# Tuning a nanobody against an RNA polymerase alpha domain protein

The target is a bacterial RNA polymerase alpha subunit C-terminal domain-containing protein.

Target sequence: MSNQTTWPKGVSQPAQRALATAGIENLAQLTAISEAELLKLHGMGPKAIRHLREALAEQGLTFAPGITNLPEVD

Starting nanobody, numbered sequentially along the chain: QVQLVESGGGLVQAGGSLRLSCAASGRTLSNSNSGWFRQAPGKEREFVAVVRGIVGITDYAHSVKGRFTISRDNAKNTVYLQMNSLKPEDTAVYYCAVVDFISETSLKWYWGQGTQVTVSS

Computed backbone of the complex, before any changes:
């Protein structure tokens, strides 16, 4: 039985495939991933990220903070 | 292929403490996001805590802030969850989770097998 999540309307089919390929099945998993990290996935674009951010906020959640995989400035 | 082995679960009285460990093999944790989720019977798996990337930035679910502390020991390739002031509602199977950044444009999510934590009143 599939644990298919109903993704927000603005999350395109390519973006949904990127999430599935990564093993991401629900919104809660996104709290461990930053927007920047997710945006790098093939098929993931800024529009999908905005809609996912909005859906997370409705549940009282957020993406992980940005810049975690970037070198520290200075 | 990442393999994750949790340990440290068990039965503890309310107010007590437990320390969970998740030993990883196949990939180093120092450059990945690693953390913990939990699932009580009949409920969806929920986020608990994460330590992210080389910098090691931490974040916690609101329900565990101030009571739980996540840490990572890169030399042992292990992530820990120190759980203090445990409550019966913390009773769940706790799953280690790792987000492996296998390339610049791909990532893969891995789960451990889970370890039971039971908090009695």
């Amino acid at each position: 039985m599939s644990n298919q999540t109903t993704w927000p309307k603005g999350v395109s089919q390519p973006a949904q495939r990127a999430l599935a390929t990564a093993g991401i099945e629900n919104l809660a998993q996104l709290t461990a991933i930053s927007e920047a990290e997710l945006l790098k996935l093939h098929g993931m674009g800024p529009k999908a990220i905005r809609h996912l951010r909005e859906a997370l906020a409705e549940q009282g959640l957020t993406f992980a903070p940005g810049i975690t995989n970037l070198p520290e400035v200075d | 292929q990442v393999q994750l082995v949790e340990s440290g679960g068990g039965l503890v009285q309310a107010g007590g403490s437990l320390r969970l460990s998740c030993a990883a093999s196949g990939r180093t944790l120092s450059n990945s996001n690693s953390g913990w989720f939990r699932q009580a019977p009949g409920k969806e798996r929920e986020f608990v805590a994460v330590v992210r990337g080389i910098v090691g930035i931490t974040d916690y679910a609101h329900s565990v802030k101030g009571r739980f502390t996540i840490s990572r020991d890169n030399a042992k390739n292990t992530v820990y969850l120190q759980m203090n002031s445990l409550k019966p509602e913390d009773t769940a199977v706790y799953y280690c989770a790792v987000v492996d950044f296998i390339s610049e444009t791909s990532l893969k999510w891995y789960w451990g097998q889970g370890t039971q934590v039971t908090v009695s009143s």

Every structure and effect reported here comes from computer prediction, with nothing measured.

## Step 1: N31L

N31L is predicted to bind far worse than the starting design. The binder's N31, in CDR1, has no lasting contact with the target, yet with leucine there the complex cannot be placed reliably. The contacts don't explain this, though the polar side chain may help shape the loop.

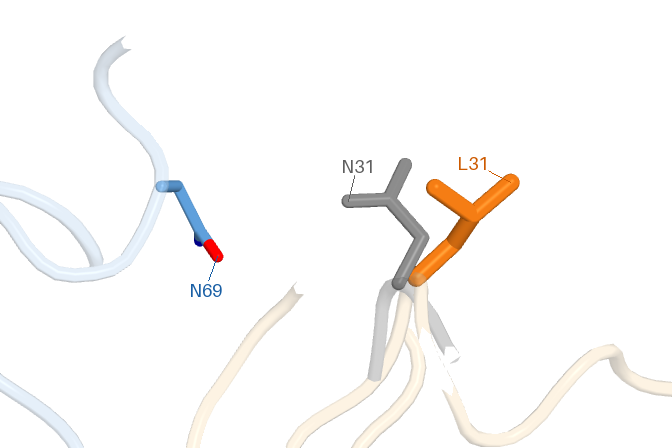
N31L near target N69, with the old side chain in gray, the new one in orange and the target in blue. Only one of the repeated predictions is pictured each time, with dashes for its possible hydrogen bonds; the text counts only contacts that most of the models share.

## Step 2: R52Y

R52Y ranks far worse. In CDR2, the arginine forms a salt bridge with target E37, lies against A64 and P65, and hydrogen-bonds to the P65 backbone. Tyrosine leaves no dependable binding pose, perhaps because a rigid ring cannot fit where the flexible arginine does.

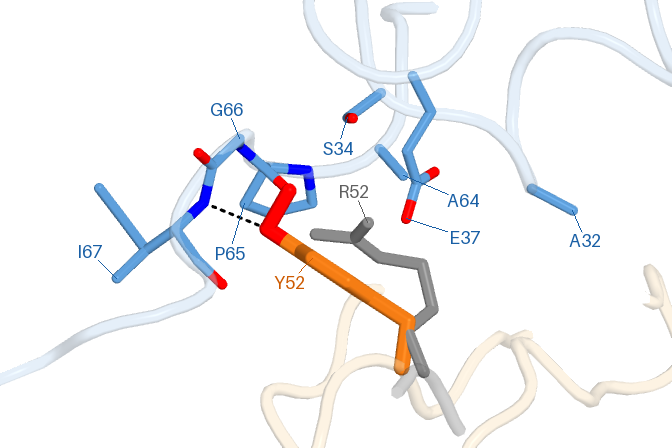
R52Y with target E37, A64 and P65.

## Step 3: R52H + I57M + F101M

The predicted effect of R52H + I57M + F101M is strongly negative. Besides replacing R52, it changes the binder's I57, which grazes target T68, and F101 in CDR3, which rests against target E37. The variant's pose is uncertain. Two partners of E37 change at once, but no single mutation can be blamed.

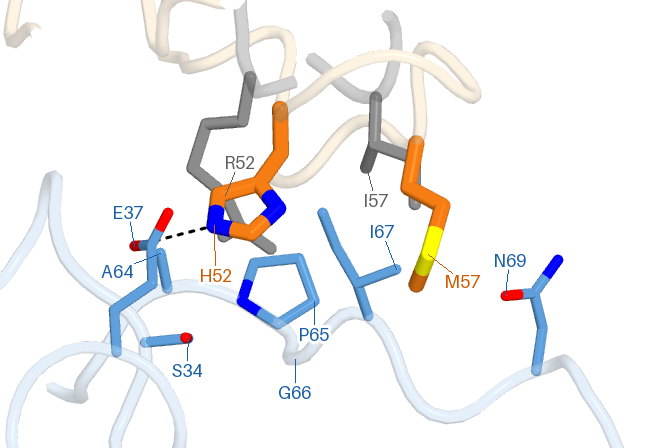
R52H and I57M with target E37, A64, P65 and I67.

## Step 4: D59G + V99W + T105V

D59G + V99W + T105V underperforms badly in silico. The binder's D59 only brushes target P65, and its T105 skims target K40, L41 and H42, while its V99 sits against target I33. No convincing complex emerges. Crowding by the much larger tryptophan is plausible, though it is not tested alone.

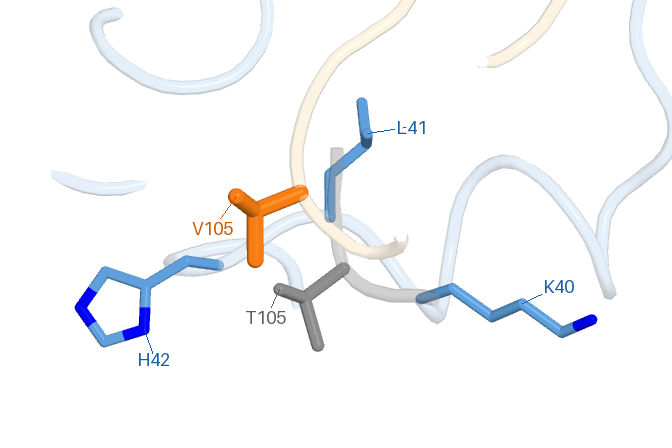
T105V beside target K40, L41 and H42.

## Step 5: V50F

V50F brings a large predicted loss. The CDR2 valine nestles against A32 in a target helix, and phenylalanine leaves the binding mode unresolved. An alanine offers a shallow surface close to the backbone, so there is probably little room for a ring.

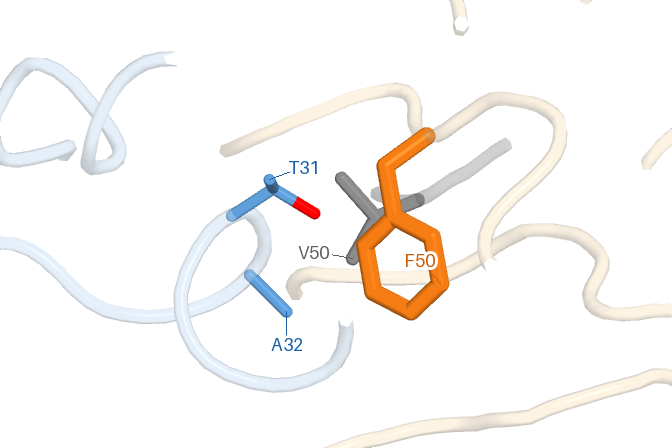
V50F facing target T31 and A32.

## Step 6: L29I

L29I is predicted to bind better and becomes the best design so far. Neither side chain at this CDR1 position keeps in touch with the target, so contacts cannot account for the gain. Isoleucine branches closer to the backbone and might settle the loop differently.

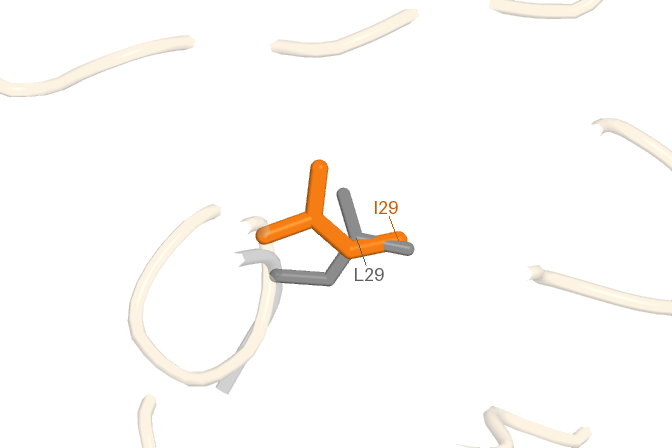
L29I, with no target residue near enough to draw.

## Step 7: I54L + V99A + L107Y

I54L + V99A + L107Y ranks far below the L29I design. The binder's I54 makes no regular contact, but V99 and L107 in CDR3 cover a nonpolar patch of the target, V99 at I33 and L107 at A22 and L41. The variant has no trustworthy pose. Shrinking one side chain while enlarging the other may spoil that fit.

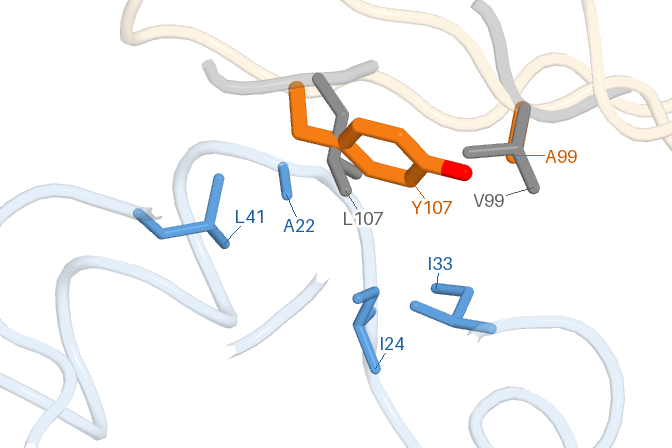
L107Y and V99A with target A22, I24, I33 and L41.

## Step 8: D59E + E104M + S106G

For D59E + E104M + S106G, the predicted effect is sharply negative. The three original residues only graze the target, at P65, K40 and L41 respectively, yet the modelled complex becomes unreliable. Such light contacts explain little, although glycine could loosen CDR3.

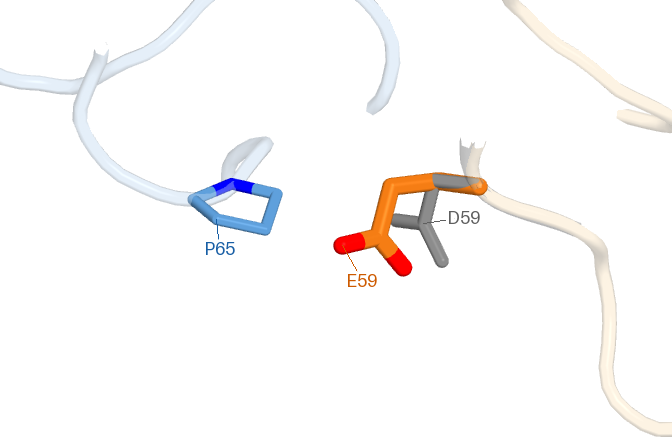
D59E next to target P65.

## Step 9: R52T + K108R + W109F

R52T + K108R + W109F outperforms the best design so far by a wide margin in silico, and all three mutations carry forward.

The binder's T52 gives up the salt bridge to target E37 and the contact with A64, but keeps the hydrogen bond to the P65 backbone and sits against that proline. The salt bridge is therefore dispensable in this combination.

In CDR3, F109 retains the backbone-to-backbone hydrogen bond with target A22. Where tryptophan covered target G23, Q29, A32 and I33, the smaller ring meets I24 and Q29. The binder's R108, like the lysine before it, just brushes target T21 and A22.

Elsewhere, the binder's I57 and D59 now press against target P65, and V99 reaches target A32. Trimming two large side chains may let the surfaces settle closer, but the credit belongs to the set.

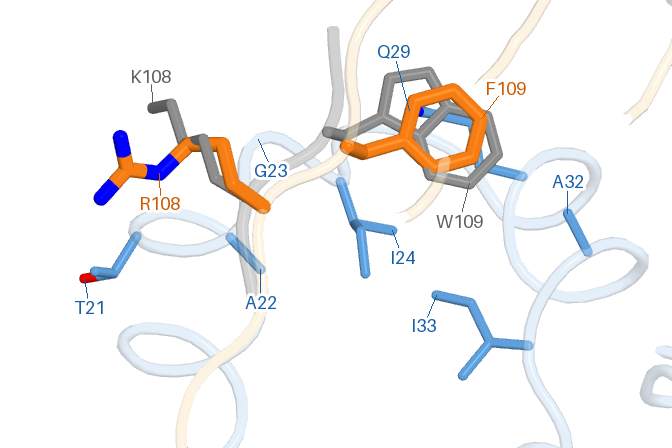
W109F and K108R with target T21, A22, I24 and Q29.

## Step 10: L107M

L107M ranks about level with the step 9 design and is not kept. Leucine touches target A22, I33 and L41, while methionine holds on to I33 and L41 and trades A22 for E37. The patch seems to accept either nonpolar side chain, as they are similar in size.

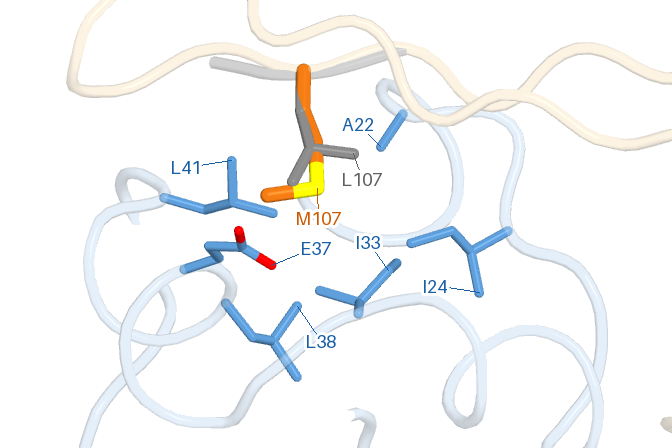
L107M among target A22, I33, E37 and L41.

## Step 11: T28L + I102P + E104S

T28L + I102P + E104S makes little predicted difference, so the step 9 design stays. Binder positions 28 and 102 remain off the interface, and S104 skims target K40 as the glutamate did. That acid apparently contributes little despite the nearby lysine.

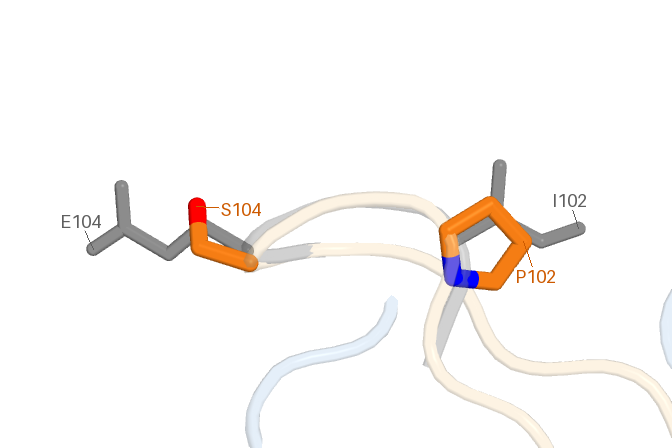
E104S and I102P, with no target residue close enough to show.

## Step 12: I102P

On its own, I102P leaves predicted binding essentially unchanged and is set aside. Neither residue engages the target, and CDR3 appears to tolerate proline's backbone restriction here.

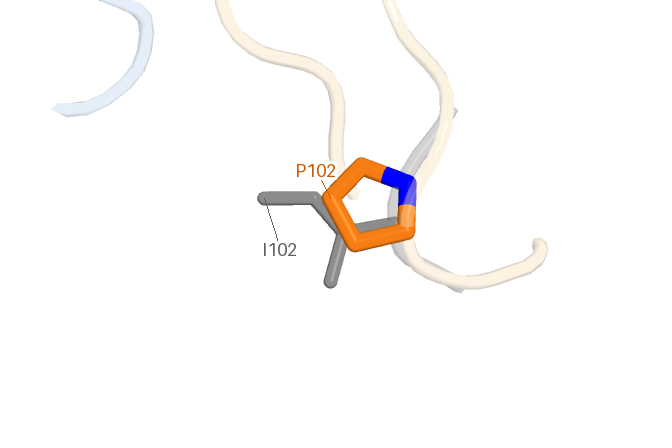
I102P, with no target residue within drawing range.

## Step 13: T52Y

T52Y is predicted to bind much worse. The threonine lies against target P65 and hydrogen-bonds to its backbone, whereas tyrosine again yields no credible pose. This time there is no salt bridge to lose, which points toward the ring's bulk or shape as the problem.

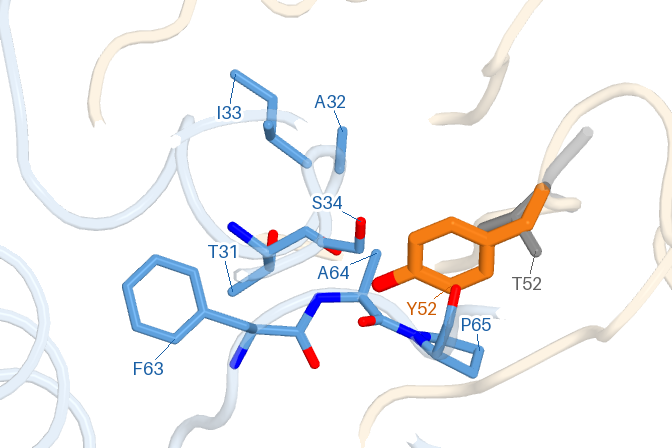
T52Y with target A32, S34, A64 and P65.

## Step 14: V99Y + F101P + L107I

V99Y + F101P + L107I causes a steep predicted loss. All three are CDR3 contact residues: V99 meets target A32 and I33, F101 meets E37, and L107 meets A22, I33 and L41. The variant's placement is doubtful. A ring at position 99 is again a suspect, but proline could also distort the loop.

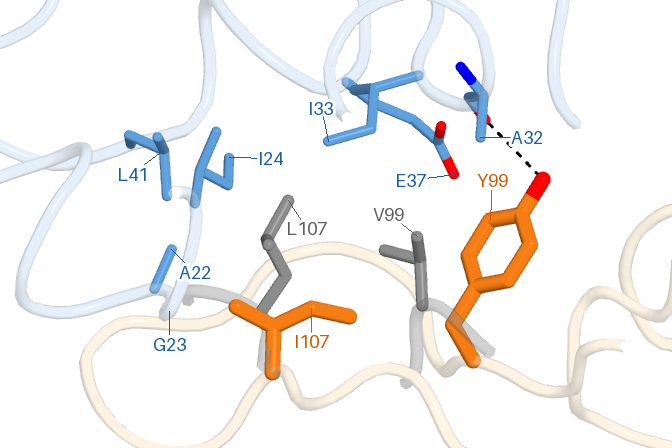
L107I and V99Y with target A22, A32, I33 and L41.

## Step 15: T52Y + F101K + F109S

T52Y + F101K + F109S ranks far worse, without a settled pose. It removes the binder's F101 ring from target E37 and its F109 ring from target I24 and Q29. Lysine could in principle pair with E37, but T52Y alone already causes a large predicted loss, so little can be learned about the other two mutations.

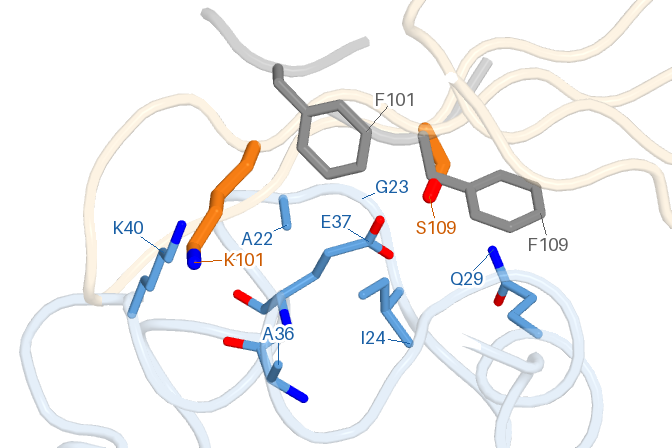
F109S and F101K with target I24, Q29 and E37.

## Step 16: I57G + V99A + F101L

I57G + V99A + F101L underperforms in silico. The binder's G57 now only grazes target P65, and A99 has just a faint hold on target A32 and I33. Its L101 still lies against target E37, and R108 gains contact with target A22. Thinner packing at positions 57 and 99 is a likely cause, though neither is isolated.

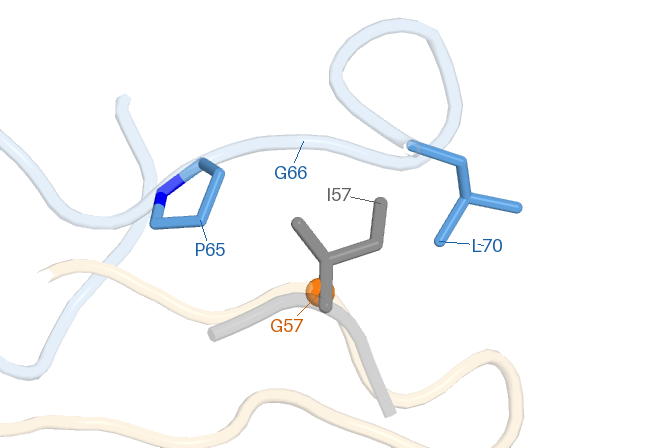
I57G near target P65, G66 and L70.

## Step 17: V55G + I102P + E104S

V55G + I102P + E104S gives a predicted gain and becomes the best design so far. In CDR2, glycine drops the valine's slight contact with target I67. The binder's P102 stays clear of the target, and S104 still brushes target K40, so the mutated residues add no contact to explain the result.

The two CDR3 mutations made little difference alongside T28L, which suggests that V55G matters, perhaps by letting CDR2 turn more easily. It is never tested alone, however.

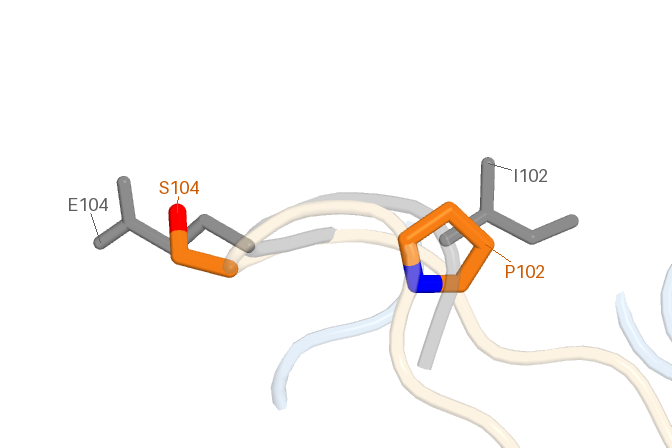
E104S and I102P, with no target residue near enough to appear.

## Step 18: T52I + S104D + L107D

T52I + S104D + L107D is predicted to bind far worse than the step 17 design, and its pose is uncertain. In that design the binder's T52 rests on target P65, S104 skims target K40, and L107 covers target A22, I33 and L41. Aspartate at 107 would put a charge on a nonpolar patch near the acidic target E37, a plausible penalty that cannot be separated from the other changes.

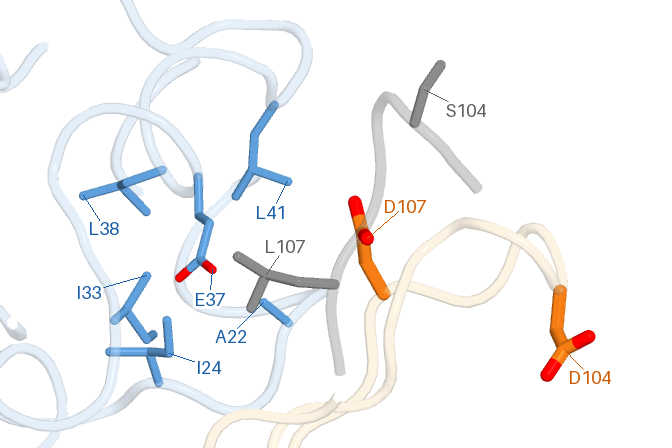
L107D and S104D with target A22, I33, E37 and L41.

## The final design

The best design overall comes from step 17 and carries L29I + R52T + V55G + I102P + E104S + K108R + W109F. It ranks far better than the start, and its interface is predicted with confidence.

Final sequence: QVQLVESGGGLVQAGGSLRLSCAASGRTISNSNSGWFRQAPGKEREFVAVVTGIGGITDYAHSVKGRFTISRDNAKNTVYLQMNSLKPEDTAVYYCAVVDFPSSTSLRFYWGQGTQVTVSS

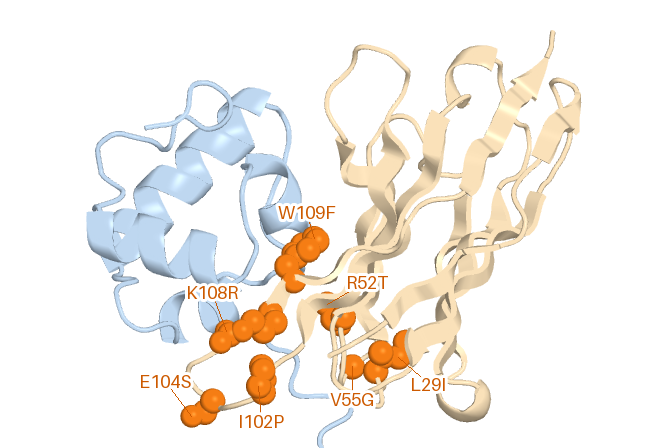
The whole final complex, with the target in pale blue, the binder in pale orange and the side chains that differ from the start as orange spheres.

## What the predictions favor

The predictions favor close nonpolar packing across target A22, I24, A32, I33 and L41. That means valine at binder positions 50 and 99, leucine or methionine at 107, and phenylalanine at 109, whose backbone hydrogen-bonds to target A22. The framework aromatics F37, F47 and W111, never varied here, lie along the target helix from A28 to A32.

On the polar side, the binder's N33, also unvaried, hydrogen-bonds to target E37 and the A32 backbone. Its F101 rests against target E37, and T105 against target H42. Around target P65, the favored arrangement is a compact threonine at binder position 52, joined by I57 and D59, with no salt bridge needed.

The clearest things to avoid are phenylalanine at binder position 50, tyrosine at 52 and leucine at 31. With less certainty, since they occur only in combinations, the predictions also disfavor rings or alanine at 99, glycine at 57, and tyrosine or aspartate at 107. Loop residues away from the target deserve attention too, since both N31L and L29I shift predicted binding from positions with no lasting contact.